Substitutions in a nanobody designed against SH3 domain-binding glutamic acid-rich-like protein 3

Target sequence: MVIKFYFSSITSNLGIKKHQQRIEMILSSKKYEYESIDIAHDETAKERMRELMGDPKGLPPQLCNDDTYLGGFEEFQDAVDDEKLEAFLKI

Starting nanobody, numbered sequentially like the target: QVKLEESGGGLVQAGGSLRLSCAASGSTSSLRYMGWFRQAPGKEREFVADISRSGKRTYYADSVKGRFTIYRDNYKNTVYLQMNSLKPEDTAVYYCNADPYSEEGEYWGQGTQVTVSS

The two are predicted to dock like this:
Amino acid sequence: MVIKFYFSSITSNLGIKKHQQRIEMILSSKKYEYESIDIAHDETAKERMRELMGDPKGLPPQLCNDDTYLGGFEEFQDAVDDEKLEAFLKI
Amino acid sequence: QVKLEESGGGLVQAGGSLRLSCAASGSTSSLRYMGWFRQAPGKEREFVADISRSGKRTYYADSVKGRFTIYRDNYKNTVYLQMNSLKPEDTAVYYCNADPYSEEGEYWGQGTQVTVSS
Repeated sequence: MVIKFYFSSITSNLGIKKHQQRIEMILSSKKYEYESIDIAHDETAKERMRELMGDPKGLPPQLCNDDTYLGGFEEFQDAVDDEKLEAFLKI
Repeated sequence: QVKLEESGGGLVQAGGSLRLSCAASGSTSSLRYMGWFRQAPGKEREFVADISRSGKRTYYADSVKGRFTIYRDNYKNTVYLQMNSLKPEDTAVYYCNADPYSEEGEYWGQGTQVTVSS
């Protein structure tokens, strides 16, 4: 059971960059184990992210637990704000 | 639409203090977080601090922890950044940011200059 954090290291969108940084900051500060998957130059990883989301136009950041789609930044931050982050992550 | 108006920037000597203000107007009920980023010449815009709508959650960049305090006045839809023990490295344009967590994107202020002289 592995938390997978799909992100793009190359983005001109400040909002996406901010959201990715926030997720990484929170996961690291809580010392959760996770795998980071950079889709910037990895078409297979991007397609996998979109497949798990069920959205062919999906954008990072996105979170999965193994092959189970969990949600994007809005859902992640809502879980943090509601003190339900471990339940959201299924850990 | 949300409009953000920043104020409180200026010139201060190292060790000094400033308080930035950011007032939000318009359709503010959708905003989940408000806060501050900064950009020094030749550098990328970087996160400084933000605070949840409820005021319950605050986040700070490591470089400002212990020196900067973010707080808000919900009646005025205004977020404040109290900056203490200022260093020359804090010199930057400070931008207010308001985030509804939507794909429609975030709102940004025009920026206010903070200059810390040694």

All structures, and all judgments of whether a substitution strengthens, weakens or maintains binding, come from computation rather than measurement.

Round 1 changes the nanobody's Arg32 to Trp and Tyr33 to Phe in CDR1, and Ser102 to Gly in CDR3. Arg32 forms a salt bridge with target Asp78, Tyr33 hydrogen-bonds to target Gln77 and Asp81, and Ser102 has no steady contact. Predicted binding is greatly reduced, and the variant cannot be placed reliably on the target. Losing several polar contacts at once may be responsible, but no single substitution can be blamed.

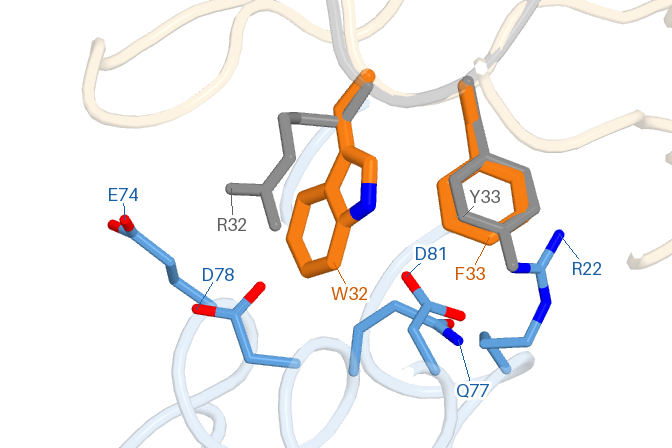
Arg32 to Trp and Tyr33 to Phe near target Gln77, Asp78 and Asp81, with old side chains in gray, new ones in orange and target residues in blue. Dashes in these pictures mark polar contacts in a single prediction; only those that persist from model to model count as bonds in the text.

Round 2 changes Met34 to Thr in CDR1 and Asp99 to Glu in CDR3. Met34 makes no steady contact, while Asp99 pairs with target Lys18 and hydrogen-bonds to His19. The combination is predicted to be severely damaging. No dependable complex emerges, and since the negative charge is kept, the contacts offer no clear explanation.

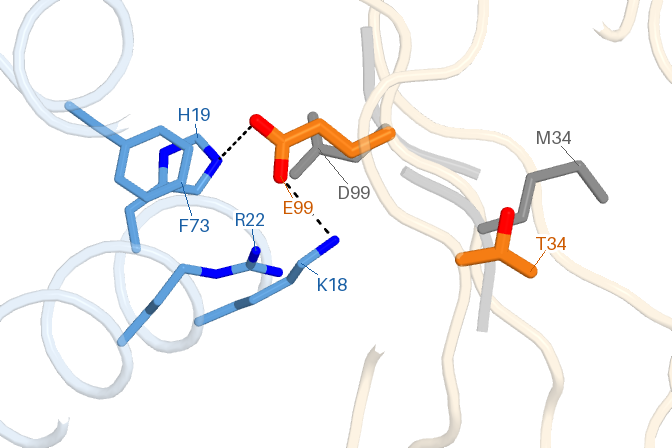
Met34 to Thr and Asp99 to Glu, with target Lys18, His19, Arg22 and Phe73.

Round 3 changes only Tyr33 to Gln, replacing a ring that lies against target Gln77 and hydrogen-bonds to it and Asp81. Predicted binding is sharply reduced, leaving the binding mode uncertain. Glutamine can still form hydrogen bonds, so the aromatic ring is probably what is missed.

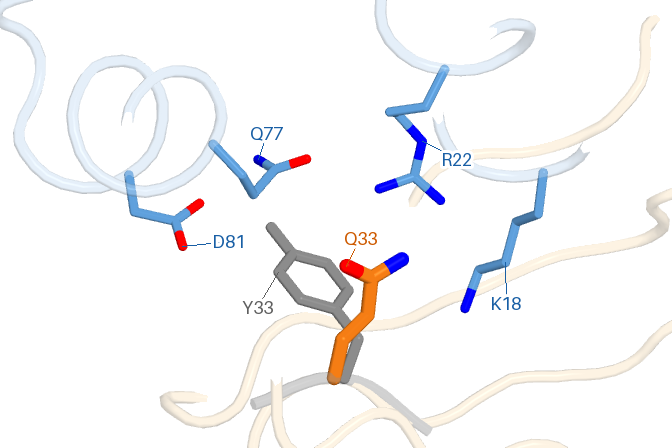
Tyr33 to Gln, with target Gln77 and Asp81.

Round 4 changes Arg57 to Leu and Tyr59 to Asp, both in CDR2. Arg57 hydrogen-bonds to the backbone of target Val80 and pairs with Glu83, and Tyr59 rests against target Arg22, Met25 and Ile26. The pair is predicted to be highly damaging, with no well-defined complex. Leucine cannot make arginine's polar contacts and aspartate is a poor partner for nonpolar side chains, so either could be the cause.

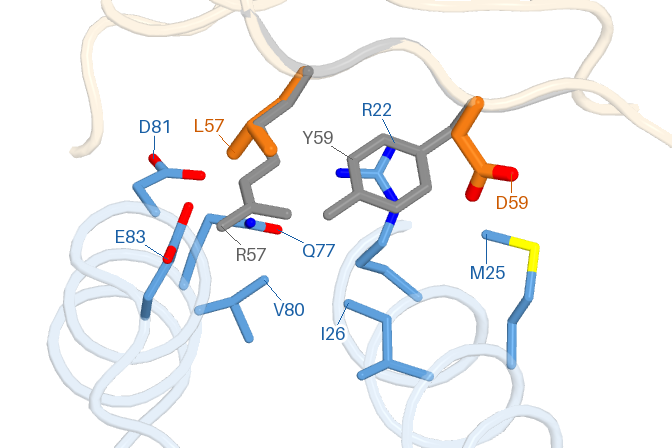
Arg57 to Leu and Tyr59 to Asp, with target Arg22, Met25, Ile26, Val80 and Glu83.

Round 5 changes Arg57 to Trp and Asp99 to Arg, at the nanobody's salt bridges to target Glu83 and Lys18 respectively. Predicted binding is much reduced, and the nanobody's placement is unresolved. Both ion pairs are forfeited, and a positive charge beside Lys18 would probably be repelled.

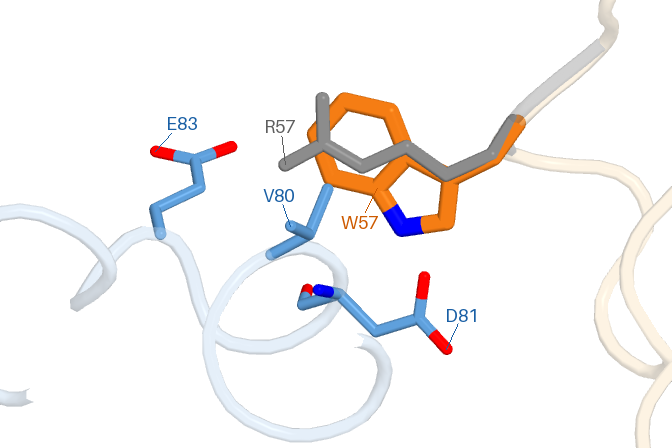
Arg57 to Trp, with target Val80, Asp81 and Glu83.

Round 6 combines Tyr33 to Gln with Tyr101 to Lys and Glu106 to Ser in CDR3. Tyr33 contacts target Gln77 and Asp81, Tyr101 covers Phe73, Glu74 and Gln77, and Glu106 engages Lys18 and the Gly15 backbone. The set is predicted to be very damaging and yields no trustworthy complex. Gln33 alone has a similar effect, so little can be learned about the other two.

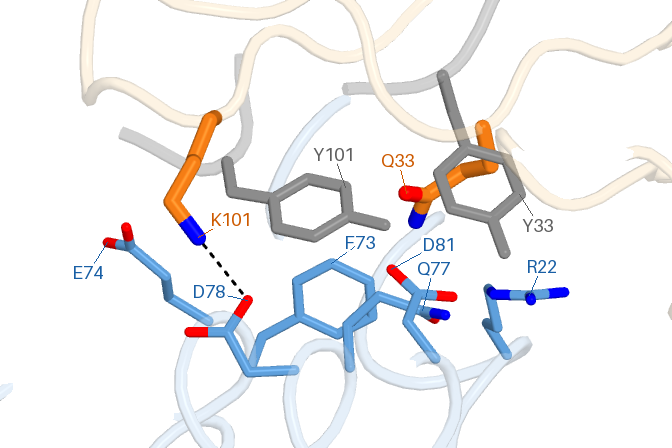
Tyr33 to Gln and Tyr101 to Lys, with target Phe73, Glu74, Gln77 and Asp81.

Round 7 changes Arg32 to Trp, Asp99 to Glu and Tyr101 to Arg. The old residues contact, respectively, target Asp78, the Lys18 and His19 pair, and the helical patch of Phe73, Glu74 and Gln77. Predicted binding is improved, and this variant replaces the starting nanobody as the working design.

Trp32 now covers the patch that Tyr101 occupied, while Arg101 forms salt bridges with target Glu74 and Asp78. Glu99 keeps the aspartate's bonds and also leans against His19. In the nanobody framework, Phe47 gains contact with target Lys18, whose hydrogen bond to Asn97 in CDR3 is lost. Positions 32 and 101 appear to trade roles, which may explain why Trp32 fares better here than in round 1, although no substitution is isolated.

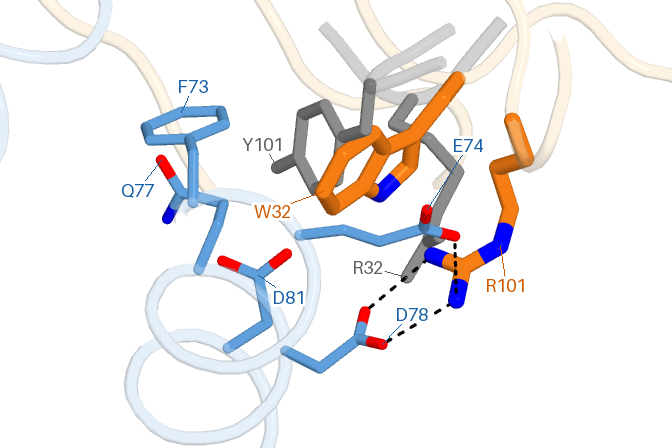
Arg32 to Trp and Tyr101 to Arg, with target Phe73, Glu74, Gln77 and Asp78.

Round 8 changes Asp50 to Gln and Tyr59 to Lys in CDR2. In the working design, Asp50 pairs with target Lys18 and Arg22, and Tyr59 lies against Arg22, Met25 and Ile26 while hydrogen-bonding to Gln77. Predicted binding is strongly reduced, with no settled arrangement of the proteins. Removing an acid and adding a base probably suits this positively charged helix poorly.

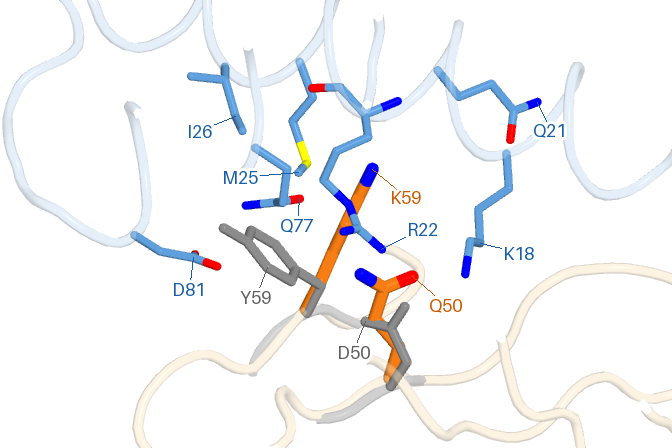
Asp50 to Gln and Tyr59 to Lys, with target Lys18, Arg22, Met25 and Ile26.

Round 9 changes Tyr59 to Glu alone, at the same contact with target Arg22, Met25, Ile26 and Gln77. This is predicted to be severely damaging, and the modelled complex is unreliable. Glutamate could in principle pair with Arg22, but the site seems to depend more on tyrosine's broad ring.

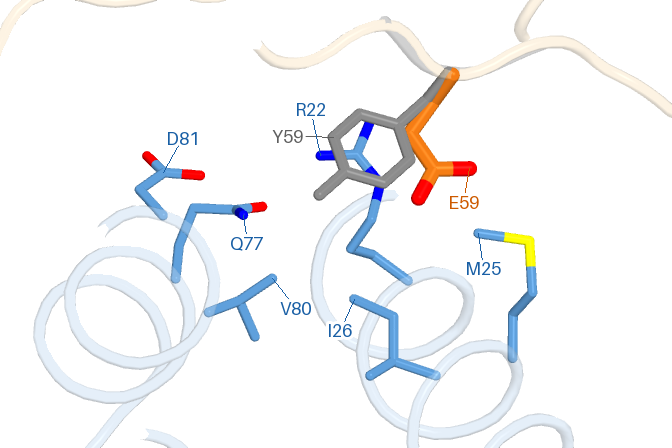
Tyr59 to Glu, with target Arg22, Met25, Ile26 and Gln77.

Round 10 changes Tyr33 to Phe, removing the hydroxyl from a residue that hydrogen-bonds to target Gln77 and Asp81. The substitution is predicted to be advantageous and joins the working design. Phe33 stays against Gln77 without either hydrogen bond. Together with the glutamine result, this suggests that the ring matters most, and that the hydroxyl's bonds may not repay the cost of taking it out of water.

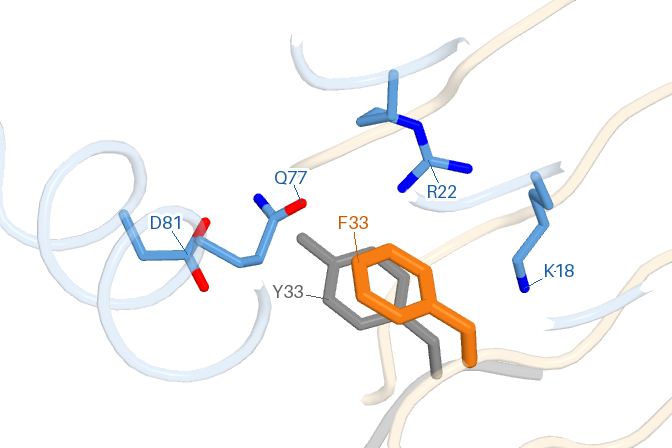
Tyr33 to Phe, with target Gln77 and Asp81.

Round 11 changes Lys56 to Arg, at a CDR2 position with no steady target contact. Predicted binding is essentially unchanged, and the working design keeps lysine. Arg56 only grazes target Asp81, so exchanging one positive side chain for another at this margin probably matters little.

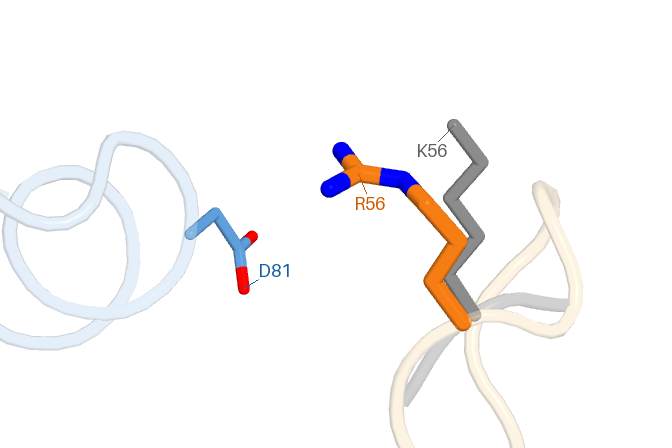
Lys56 to Arg, with target Asp81.

Round 12 changes Arg57 to Lys, Tyr59 to Asn and Glu99 to Leu. Arg57 now lies along target Val80 and Asp81, bonding to the former's backbone and the latter's carboxylate. Tyr59 contacts target Arg22, Met25, Ile26 and Gln77, and Glu99 holds Lys18 and His19. Predicted binding is greatly reduced, and no clear binding mode remains. Three contact sites are disturbed together, with the lost ring and lost acid both plausible causes.

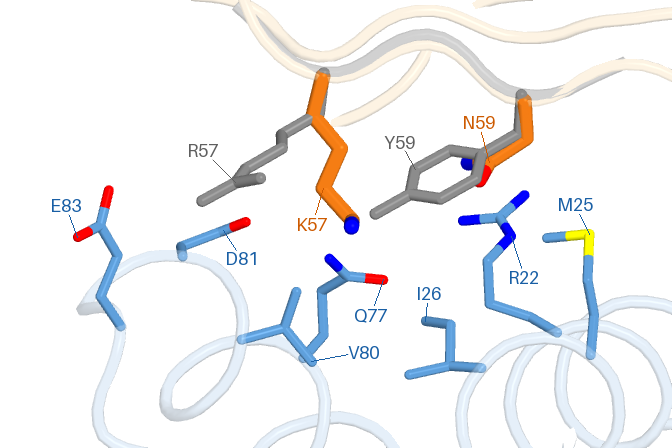
Arg57 to Lys and Tyr59 to Asn, with target Arg22, Met25, Val80 and Asp81.

Round 13 changes Phe33 to Trp, Tyr59 to Asn and Glu99 to Asp. Phe33 touches target Gln77, Tyr59 the surface around Arg22 and Met25, and Glu99 both Lys18 and His19. The combination is predicted to be highly damaging, leaving the complex ill-defined. Aspartate serves at position 99 in the starting design, so suspicion falls more on the small Asn59 or the bulky Trp33.

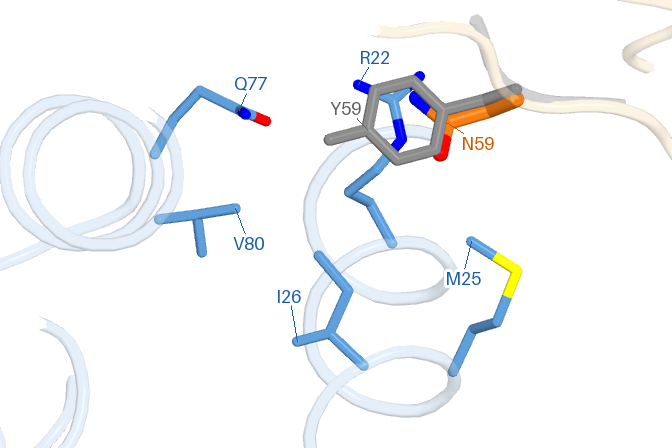
Tyr59 to Asn, with target Arg22, Met25, Ile26 and Gln77.

Round 14 changes Phe33 to Met and Arg101 to Asn, replacing the ring against target Gln77 and the partner of target Glu74 and Asp78. Predicted binding is sharply reduced, and the variant finds no convincing placement. Flexible methionine may be a poor stand-in for a flat ring, and short, neutral asparagine cannot form the salt bridges.

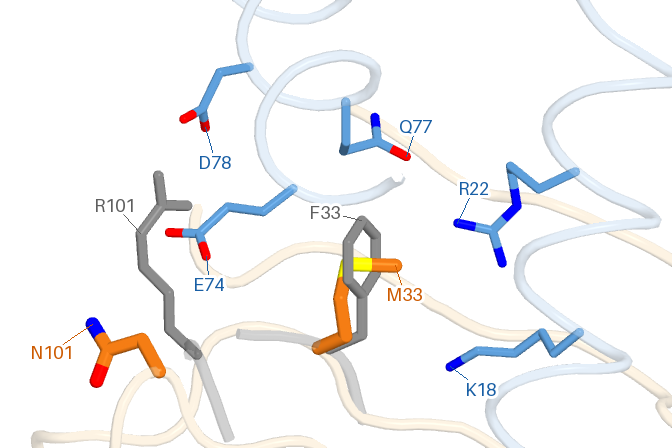
Phe33 to Met and Arg101 to Asn, with target Glu74, Gln77 and Asp78.

Round 15 changes only Asp50 to Gln, at the salt bridges to target Lys18 and Arg22. The substitution is predicted to be very damaging, with no dependable complex. A neutral amide apparently cannot replace a carboxylate shared by two positive side chains, and this change alone could account for round 8.

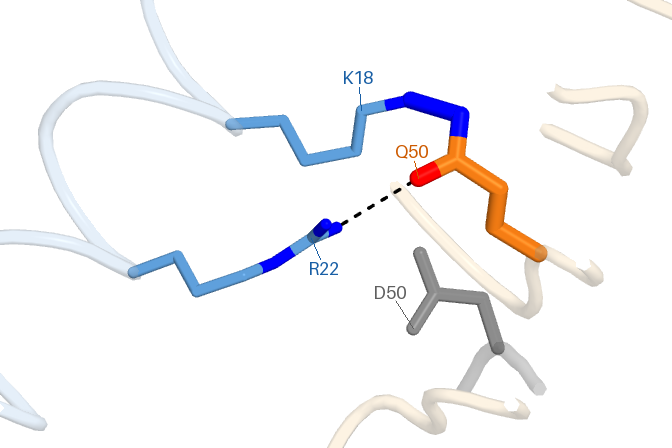
Asp50 to Gln, with target Lys18 and Arg22.

Round 16 changes Tyr59 to His, putting a different ring at the contact with target Arg22, Met25, Ile26 and Gln77. Predicted binding is much reduced, and the nanobody's orientation is uncertain. Histidine is smaller and more polar, and probably cannot both cover the nonpolar surface and reach Gln77.

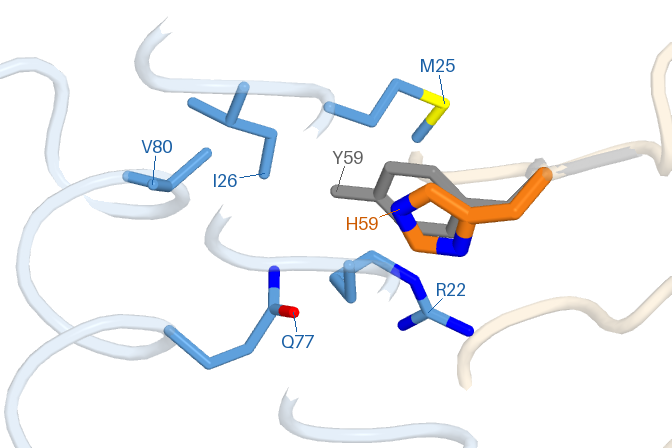
Tyr59 to His, with target Arg22, Met25, Ile26 and Gln77.

Round 17 changes Ser54 to Asp in CDR2 and Ser102 to Gly in CDR3, where neither serine contacts the target steadily. Predicted binding is improved, and both substitutions enter the working design. Asp54 makes no steady contact either, but the Gly102 backbone hydrogen-bonds to target Glu74. Glycine's flexibility may let the loop approach this acid, though a contribution from Asp54 cannot be excluded.

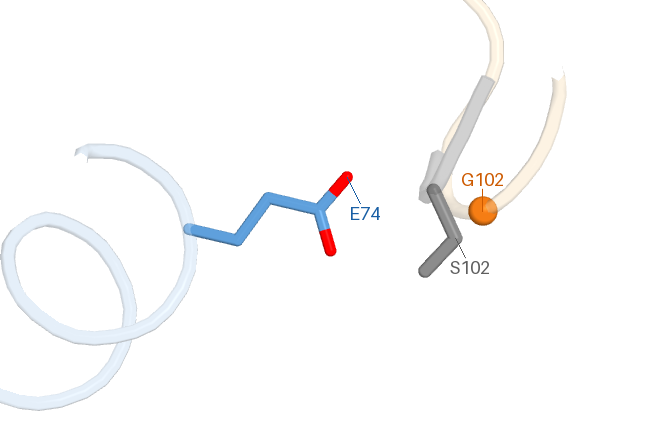
Ser102 to Gly, with target Glu74.

Round 18 changes Arg57 to Lys and Glu99 to Ile. Arg57 hydrogen-bonds to the backbone of target Val80 and Asp81 and pairs with the Asp81 side chain, while Glu99 engages target Lys18 and His19. The pair is predicted to be severely damaging, and the complex cannot be modelled with confidence. Lysine keeps the charge but lacks arginine's broad hydrogen-bonding group, and isoleucine cannot pair with Lys18, so either may contribute.

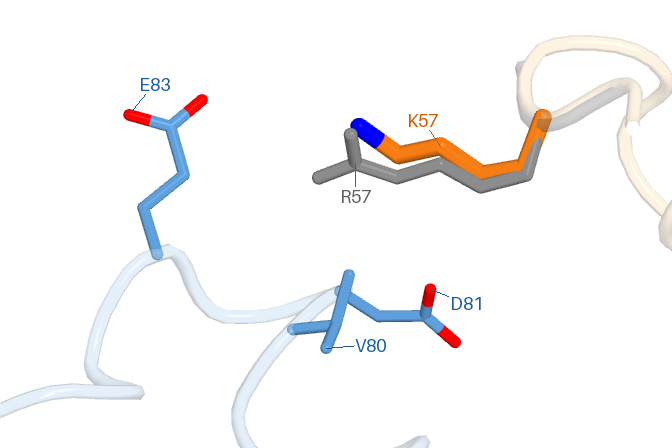
Arg57 to Lys, with target Val80, Asp81 and Glu83.

Round 19 changes Trp32 to Met and Met34 to Thr. Trp32 covers target Phe73, Glu74 and Gln77, and Met34 has no steady contact. The pair is predicted to be advantageous and is carried into the working design. Met32 stays against Glu74 and Gln77, the nanobody's Phe33 now reaches Phe73, and Thr34 makes no steady contact. The slimmer methionine may make room for the neighboring ring, or Thr34 may adjust the loop indirectly. Thr34 and Glu99, predicted to be damaging together in round 2, now coexist, suggesting that their effects depend on the surrounding residues.

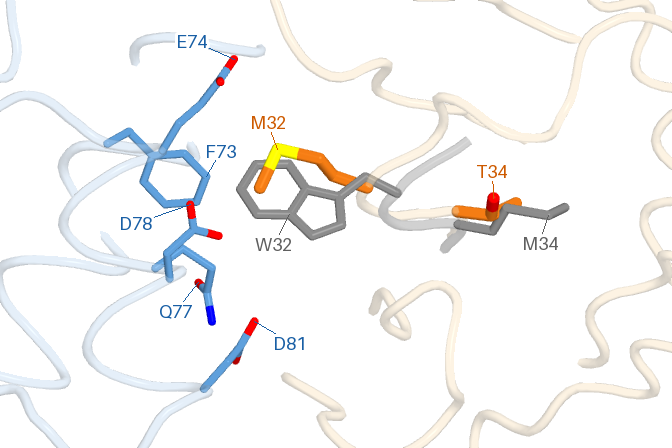
Trp32 to Met and Met34 to Thr, with target Phe73, Glu74 and Gln77.

This variant is the best overall, with a confidently modelled interface and predicted binding greatly improved over the start. It carries Met32, Phe33, Thr34, Asp54, Glu99, Arg101 and Gly102.

Final nanobody sequence: QVKLEESGGGLVQAGGSLRLSCAASGSTSSLMFTGWFRQAPGKEREFVADISRDGKRTYYADSVKGRFTIYRDNYKNTVYLQMNSLKPEDTAVYYCNAEPRGEEGEYWGQGTQVTVSS

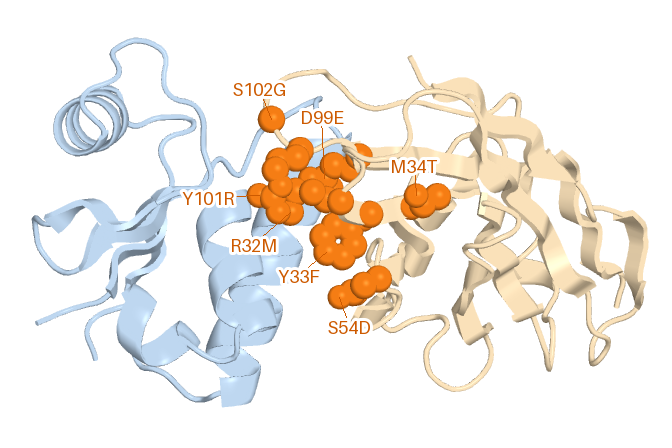
The whole final complex, with the target in pale blue, the nanobody in pale orange and side chains that differ from the start as orange spheres.

The predictions favor a binder that complements two oppositely charged stretches of target helix. Facing target Lys18, His19 and Arg22, they favor acids: Asp at nanobody position 50 and Glu, or Asp in the starting context, at 99. Facing the acidic stretch, they favor Arg101 for target Glu74 and Asp78, and Arg57 for Asp81 and the nearby backbone, although neither position is tested alone. Between the charges they favor rings, with Phe33 against target Phe73 and Gln77, and Tyr59 against Arg22 and Met25. Met32 and a flexible Gly102 suit the area around target Glu74, each as part of a paired change. The nanobody's Phe37, Glu44, Arg45, Phe47, Glu106 and Trp108 complete the modelled interface around target Leu14, Gly15, Lys17 and Lys18, but their individual importance is untested.

The predictions most clearly disfavor neutralizing Asp50, putting Gln at 33, and replacing Tyr59 with Glu or His. Every variant that loses Arg57, Tyr59 or the acid at 99 is also predicted to bind far more weakly. They further favor judging substitutions in context, since all those in rounds 1 and 2 later appear in designs with improved predicted binding.